# Fitting an antibody to an archaeal UspA domain

This site asks a binder to satisfy two kinds of chemistry at once. Charged side chains and exposed backbone need polar partners, while the aromatic and aliphatic groups among them offer surface to bury. The target is a UspA domain-containing protein from Archaea, and the binder is an antibody Fv.

Target sequence: MQTFVLATNSETVSQTLCSYLEGVLDPEDSVYAVNSQPGGDRTPPDAVADGKAALEVVSDRLGDQVSVETYQIIRGNSPAEDIFDIAEEVDADELVIGVRKRSQTDRLIFGSVAQDIMRQSDYPMRVVPRD

Starting design: VH: DVQLQESGPSLVKPSQTLSLTCSVTGDSVSSGSWSWIRKFPGNRLEYMGYVSYSGRAAYNPSLKSRISITRDTSKNQYYLDLNSVTTEDTATYYCANFDFDYWGQGTLVTVSA VL: DIVLTQSPATLSVTPGNSVSLSCRASQSVFKILHWYQQKSHESPRLLIKYASTLESGIPSRFRGRGRGTRFRLSINSVETEDFGMYFCQQDANYPPTFGGGTKLEIK

Predicted starting complex, target first:
């Protein structure tokens, strides 16, 4: 039994992560899909709608195979802190994040949240590239 | 200090639109995000939604087709419109900032024929 | 939606004694749970954020603890100004939801 914590902020990232995980998951595994926005007055409504849609993709695609829980945090601490707090609580085995691939050079593009997670993580991570 | 004050009618008839105003002083409406929360008889609190610093809004899904939250930066105010009300919408309505650390005093709105 | 269940519904206490209020979540909210006080005819007042962080200006006799699905608010040596309603509220999963409240009243 393995427990995975997924960080996602878009349907596209979620589709990519699910395509990868479908080939990896066993029926006894658990997935915690997390969309986290920091608290404060600057959270845009588009991020809330996008986050909801991203989490629904994970539930729809993986929910028949494994246990899936989704968390949409709109007034969190920081995304990295929220991910680590969740990982600790659920005894996560691995974190799963997506990155973009620059189509011209195949270089990976890491956002600031992904960089913070990678820099600070004590967990094994799966970094799934997307075009 | 940031202060929030609700205003609007205390009585609304069923099927009408409930419209409330929140006046903000001590801060600019355009620099923050602002929420509406209501408390029903029996003390149940319900988050309704917010309008962001960009003027876009997000709502509790339970209200999605009936609610609109907007703002007027020139008047330093933001607004709640709740359509097609029933007696079950009778509540004390609060304005609050996004993080719920500043609240207005609340205004009781009764929905009755 | 995440349901928060507070108990007891009413708690009677003599000033000077200590109390503990309970909040239980229908699923894990991790540490993303906050506590509010609401006195009669007043708006809610934030006391504790993120389960255990005391808000500025709140007396140190208030203390929060817990994570996951079980949380408690403690008040050491209750003062007369502490009587009123207490609500928990979660931000771990949209939309934010509130508990039904605990009324703290004089014995």
């Amino acid at each position: 039994m393995q427990t995975f914590v997924l960080a996602t902020n878009s349907e596209t990232v979620s589709q990519t992560l699910c395509s990868y995980l479908e080939g990896v998951l066993d029926p006894e595994d658990s997935v915690y899909a997390v969309n986290s926005q920091p608290g404060g007055d600057r959270t845009p409504p588009d991020a809330v709608a996008d986050g909801k849609a991203a989490l629904e993709v994970v539930s729809d695609r993986l929910g028949d195979q494994v246990s899936v829980e989704t968390y949409q945090i709109i007034r969190g601490n920081s995304p990295a802190e929220d991910i680590f707090d969740i990982a600790e609580e659920v005894d996560a085995d691995e974190l799963v994040i997506g990155v973009r691939k620059r189509s011209q050079t195949d270089r990976l593009i890491f956002g600031s949240v992904a960089q913070d997670i990678m820099r600070q993580s004590d967990y094994p991570m799966r970094v799934v590239p997307r075009d | 200090d940031v202060q929030l004050q609700e205003s609007g009618p205390s009585l609304v008839k069923p099927s009408q639109t409930l419209s409330l105003t929140c006046s903000v002083t001590g801060d600019s409406v355009s620099s923050g995000s602002w929420s509406w929360i209501r408390k029903f008889p029996g003390n149940r609190l319900e988050y309704m939604g917010y309008v962001s610093y960009s003027g876009r809004a997000a709502y509790n899904p339970s209200l999605k087709s009936r609610i609109s939250i907007t703002r007027d930066t020139s008047k330093n105010q933001y607004y709640l419109d709740l359509n097609s009300v029933t007696t079950e919408d009778t509540a004390t309505y609060y304005c609050a900032n996004f993080d719920f650390d500043y609240w207005g005093q609340g205004t009781l709105v009764t929905v009755s024929a | 939606d995440i349901v928060l269940t507070q108990s007891p519904a009413t708690l009677s206490v003599t000033p000077g004694n200590s109390v503990s209020l309970s909040c239980r979540a229908s699923q894990s909210v991790f540490k993303i749970l906050h506590w509010y006080q609401q006195k009669s005819h007043e708006s809610p007042r934030l006391l504790i954020k993120y389960a255990s962080t005391l808000e500025s200006g709140i007396p140190s006799r208030f203390r929060g603890r817990g994570r996951g699905t079980r949380f408690r608010l403690s008040i050491n040596s209750v003062e007369t100004e502490d009587f009123g309603m207490y609500f928990c509220q979660q931000d771990a999963n949209y939309p934010p939801t509130f508990g039904g409240g605990t009324k703290l009243e004089i014995k």

All structures and outcomes here are predictions from a model, and none has been checked by experiment. Binder residues are marked heavy or light and numbered sequentially along each chain. Each variant is compared with the parent sequence, the best design up to that point.

## 1. Heavy Y53F and D99Y

Problem: Heavy Tyr53 in CDR-H2 rests against target Arg42 and hydrogen-bonds to its backbone. Heavy Asp99 in CDR-H3 bonds to the backbone of target Gly40. What do Y53F and D99Y do together?

Solution: The predicted effect is positive, and both edits enter the parent sequence. Heavy Phe53 loses the hydrogen bond but stays against target Arg42. Heavy Tyr99 covers target Gly40 and Asp41, bonds to the latter's backbone, and uses its own backbone to bond to target Arg75. This broader contact may explain the gain, though neither edit is isolated.

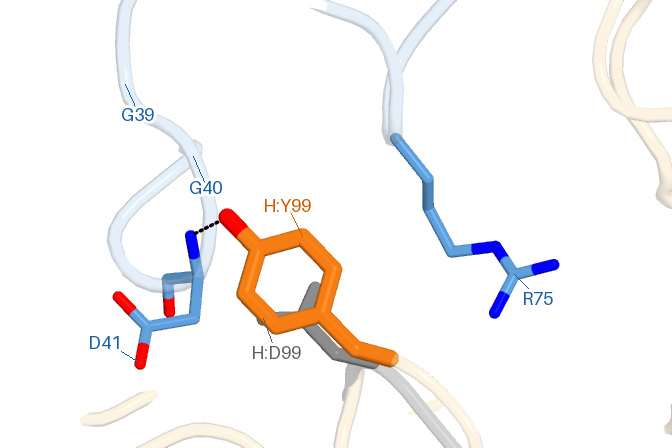
Heavy D99Y near target Gly40, Asp41 and Arg75, with the old side chain gray, the new one orange and target residues blue. These views use one predicted model apiece and draw its polar contacts as dashes; the text goes by what most predictions agree on, which may be fewer bonds.

## 2. Heavy R56Y

Problem: Heavy Arg56 in CDR-H2 lies against target Pro45 and forms a salt bridge with target Asp46. How does R56Y compare?

Solution: The variant scores about level with the parent sequence and is not kept. Tyrosine preserves the proline contact without the salt bridge, which suggests that this charge pair adds little.

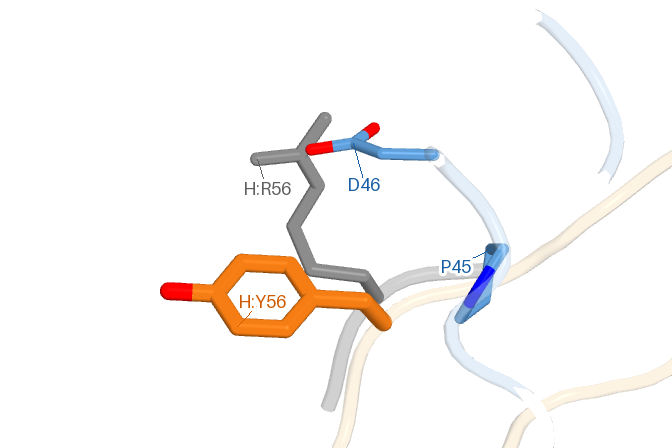
Heavy R56Y beside target Pro45 and Asp46.

## 3. Heavy R56G and F100L

Problem: Heavy Arg56 still meets target Pro45 and Asp46, while heavy Phe100 in CDR-H3 leans on target Arg75. What follows from R56G with F100L?

Solution: This variant is a better predicted binder and becomes the parent sequence. Heavy Gly56 only grazes target Pro45, and heavy Leu100 has no lasting target contact. Elsewhere, heavy Ser33 settles against target Asp41 and light Asn93 gains a hydrogen bond to target Lys52, while heavy Tyr50 and Tyr99 draw back from target Pro45 and Gly40, respectively. The loops may be resettling, but the contacts give no clear explanation.

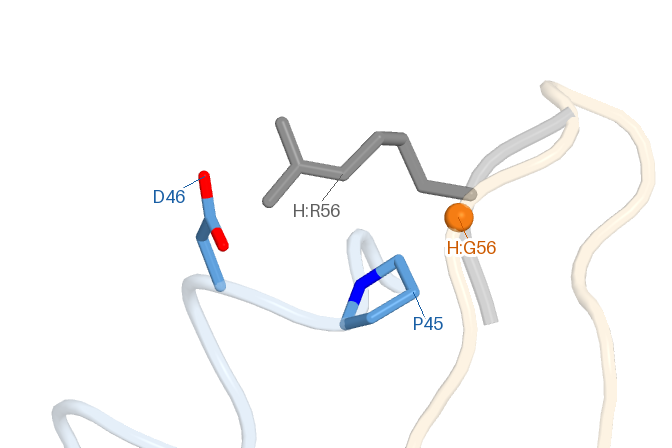
Heavy R56G beside target Pro45 and Asp46.

## 4. Heavy S33H and Y99S

Problem: Heavy Ser33 in CDR-H1 and heavy Tyr99 both touch target Asp41 and hydrogen-bond to its backbone. How does S33H with Y99S fare?

Solution: It comes out far behind in the prediction and is dropped. The model cannot place the antibody reliably, so new contacts are unknown. Histidine may crowd the target loop, the tyrosine ring may be missed, or both.

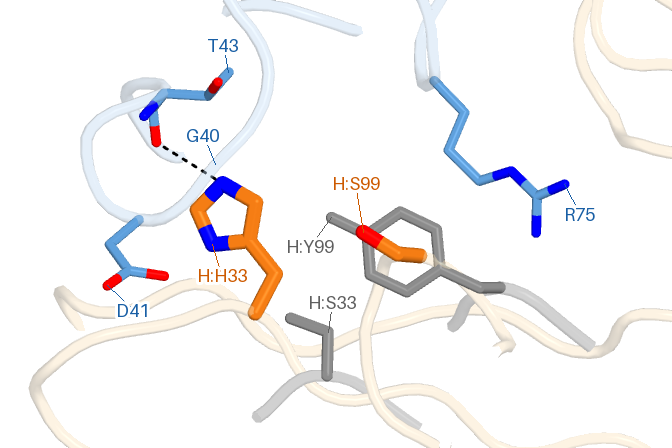
Heavy S33H and Y99S with target Gly40, Asp41, Thr43 and Arg75.

## 5. Light F30A

Problem: Light Phe30 in CDR-L1 spans target Tyr71, on a strand, and target Ile86 and Glu89, on a helix. What is the effect of F30A?

Solution: The variant is a poorer predicted binder, so phenylalanine stays. Alanine merely brushes target Asp85, Ile86 and Glu89. The backbone of light Gly68 gains a hydrogen bond to target Glu89, but light Gln27 and Asn93 lose theirs to target Tyr71 and Lys52, respectively. A methyl group is probably too small to bridge strand and helix.

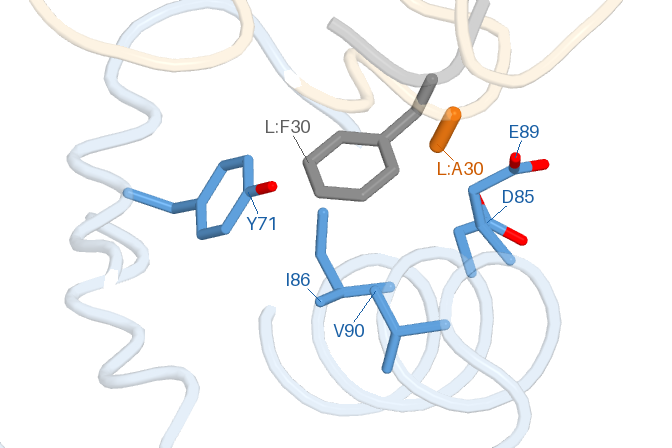
Light F30A among target Tyr71, Asp85, Ile86 and Glu89.

## 6. Heavy Y50N

Problem: Heavy Tyr50 in CDR-H2 makes only glancing contact with target Thr43, Pro45, Val48 and Ile74. What does Y50N do?

Solution: By the model, the variant is far less likely to bind, and it is discarded. No dependable binding arrangement emerges. The faint original contacts do not explain so large a loss; perhaps the ring supports neighboring antibody loops.

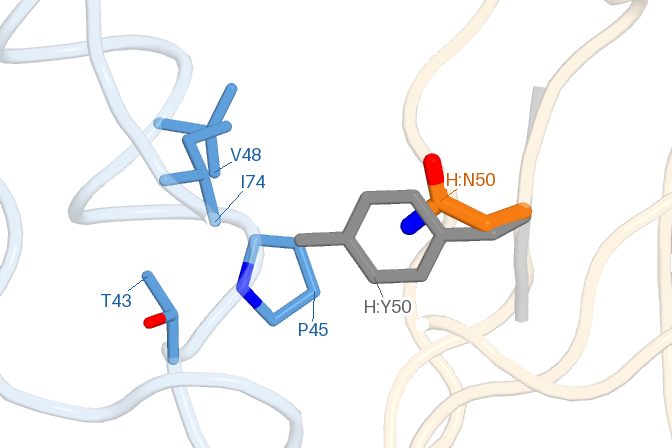
Heavy Y50N with target Thr43, Pro45, Val48 and Ile74.

## 7. Light S28L

Problem: Light Ser28 in CDR-L1 hydrogen-bonds through its backbone to target Tyr71. Where does S28L leave the design?

Solution: The predicted effect is neutral, and serine remains. Leucine keeps the bond and adds contact with target Glu89. Side-chain identity may matter little where the backbone supplies the interaction.

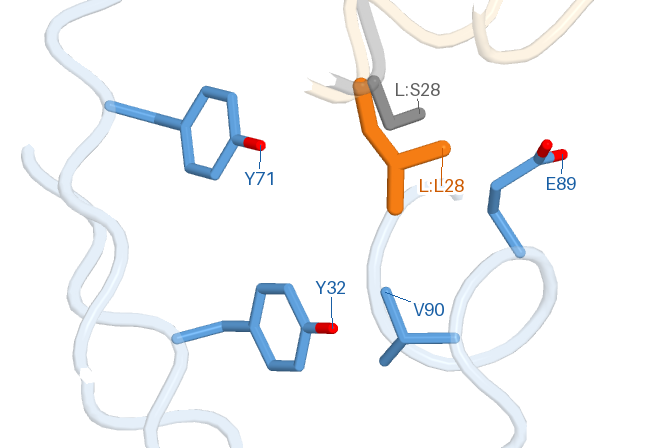
Light S28L near target Tyr71, Glu89 and Val90.

## 8. Heavy F53D and light Y94L

Problem: Heavy Phe53 rests on target Arg42. Light Tyr94 in CDR-L3 nestles against target Val48, Gln72 and Ile74, while its backbone bonds to target Lys52 and the Gln72 backbone. What happens with heavy F53D and light Y94L?

Solution: The variant scores far below the parent sequence and is set aside. Its position on the target is uncertain. Losing aromatic surface is a plausible cause, but either edit could be responsible.

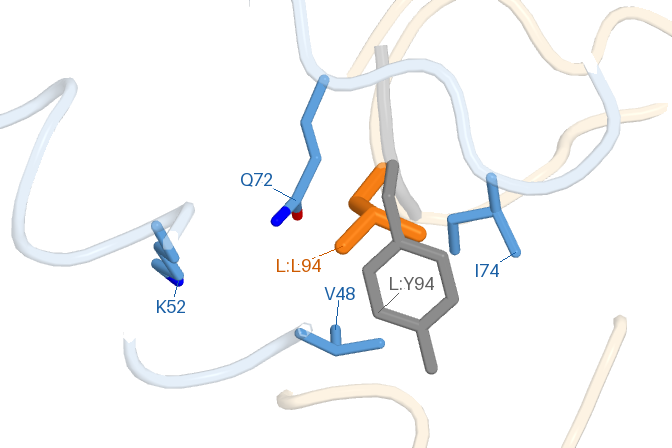
Light Y94L with target Val48, Lys52, Gln72 and Ile74.

## 9. Light I32D and N93Q

Problem: Light Ile32 in CDR-L1 touches target Ile73. Light Asn93 in CDR-L3 lies against target Tyr71 and bonds to target Lys52 and the Gln72 backbone. How do I32D and N93Q affect the prediction?

Solution: The predicted effect is strongly negative, and neither edit is kept. The model finds no convincing complex. Placing a charge against isoleucine may be costly, and the longer glutamine may misalign the hydrogen bonds; these effects cannot be separated here.

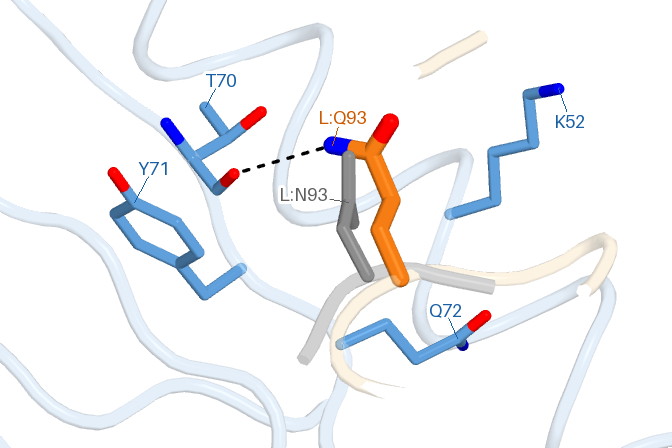
Light N93Q with target Lys52, Thr70, Tyr71 and Gln72.

## 10. Heavy S33F and Y99S

Problem: Heavy Ser33 and Tyr99 each contact target Asp41 and bond to its backbone. What results when S33F accompanies Y99S?

Solution: This is a much poorer predicted binder, and the parent sequence stands. No trustworthy placement is found. Since variant 4 also contains heavy Y99S, that edit could explain both losses, although added bulk at heavy position 33 could too.

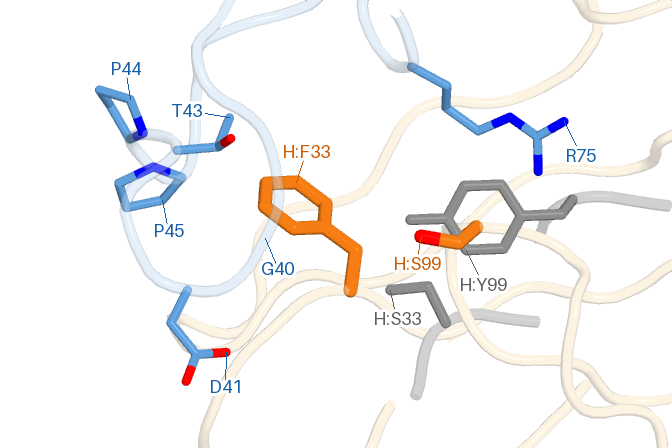
Heavy S33F and Y99S with target Asp41, Thr43, Pro45 and Arg75.

## 11. Heavy Y99Q and light N93L

Problem: Heavy Tyr99 engages target Asp41, and light Asn93 engages target Lys52, Tyr71 and Gln72. How does heavy Y99Q with light N93L compare?

Solution: The pair comes out behind in the prediction and is not adopted. Heavy Gln99 hydrogen-bonds to target Asp41 and, through its backbone, to target Arg75, but neither it nor heavy Ser33 fits closely against the aspartate. Light Leu93 retains only the contact with target Tyr71. Lost packing, lost light-chain hydrogen bonds or both may account for the decline.

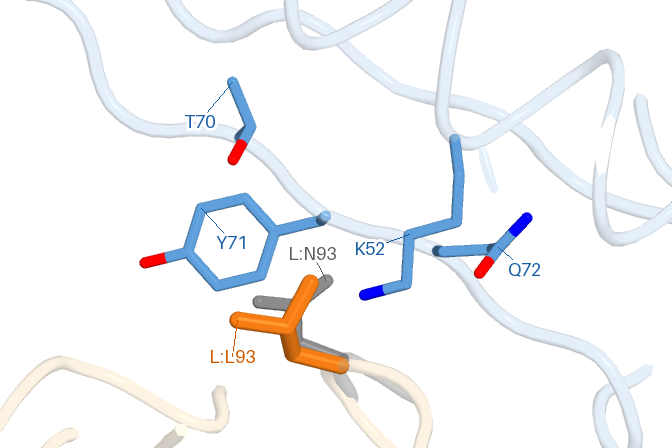
Light N93L with target Lys52, Thr70, Tyr71 and Gln72.

## 12. Light Q27H

Problem: Light Gln27 in CDR-L1 lies along target Tyr71 and hydrogen-bonds to it. What does Q27H change?

Solution: The variant scores below the parent sequence, which keeps glutamine. Histidine contacts target Glu69 instead of Tyr71. The flexible amide probably reaches the tyrosine more readily than the rigid ring can.

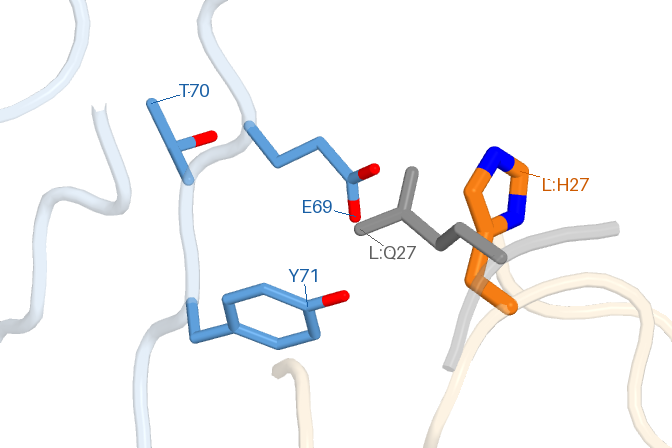
Light Q27H beside target Glu69, Thr70 and Tyr71.

## 13. Heavy Y99R

Problem: Heavy Tyr99 covers target Asp41 and bonds to its backbone. What does Y99R do alone?

Solution: Binding becomes far less likely, by the model, so tyrosine is retained. Arginine nevertheless touches target Asp41, forms a salt bridge with it, and bonds through its backbone to target Arg75. These contacts do not explain the loss. The cost of partly burying a positive charge near target Arg75 may outweigh the new charge pair.

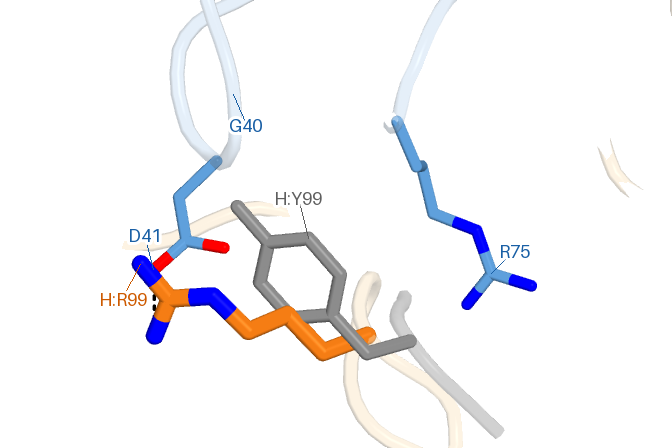
Heavy Y99R near target Gly40, Asp41 and Arg75.

## 14. Light Q89R

Problem: Light Gln89 in CDR-L3 only just reaches target Arg75. How does Q89R fare?

Solution: It comes out ahead in the prediction and joins the parent sequence. Light Arg89 makes no persistent target contact. Heavy Tyr99 now presses against target Arg75, and light Asn93 bonds to the backbone of target Thr70. Meanwhile, light Asp91 loses its salt bridge to target Arg75, and heavy Ser33 sits less snugly on target Asp41. The benefit is presumably indirect, perhaps through a shift of the loops.

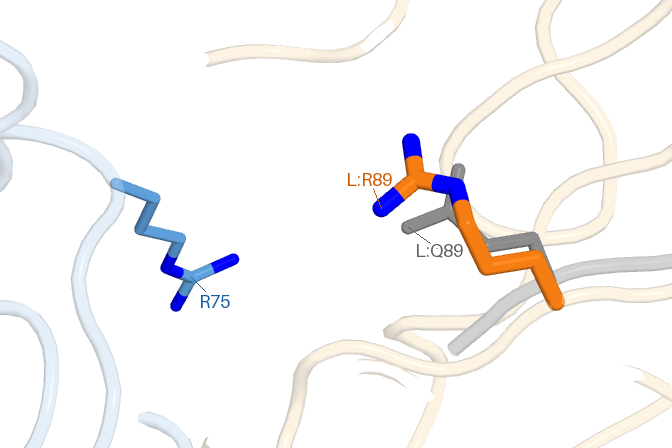
Light Q89R with target Arg75.

## What the predictions favor

Variant 14 is the best design overall and a far better predicted binder than the start, with a confidently modelled interface. It carries heavy Y53F, R56G, D99Y and F100L, plus light Q89R.

Final design: VH: DVQLQESGPSLVKPSQTLSLTCSVTGDSVSSGSWSWIRKFPGNRLEYMGYVSFSGGAAYNPSLKSRISITRDTSKNQYYLDLNSVTTEDTATYYCANFYLDYWGQGTLVTVSA VL: DIVLTQSPATLSVTPGNSVSLSCRASQSVFKILHWYQQKSHESPRLLIKYASTLESGIPSRFRGRGRGTRFRLSINSVETEDFGMYFCRQDANYPPTFGGGTKLEIK

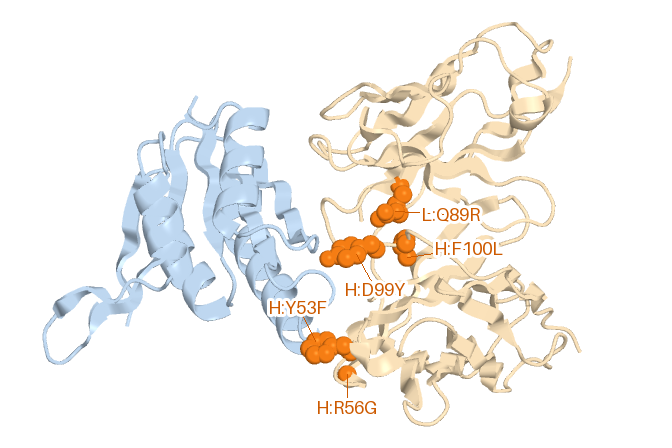
The final complex, with the target pale blue, the binder pale orange and side chains that differ from the start as orange spheres.

Along the target loop around Asp41, the predictions favor tyrosine at heavy positions 99 and 50, each offering a neutral ring and a hydrogen bond to target backbone. Around target Tyr71, they favor a large hydrophobic ring at light position 30 and glutamine's amide at light position 27. Single edits support all four choices.

Paired edits give weaker grounds for keeping the small heavy Ser33, aromatic heavy Phe53 and light Tyr94, nonpolar light Ile32 and hydrogen-bonding light Asn93. Heavy position 56 and light position 28 appear tolerant, and light Arg89 is favored without steady target contact.

The predictions argue against shrinking heavy Tyr50 or light Phe30, and against trading heavy Tyr99 for a salt bridge. Overall, they favor close packing and well-placed hydrogen bonds over extra charge pairs.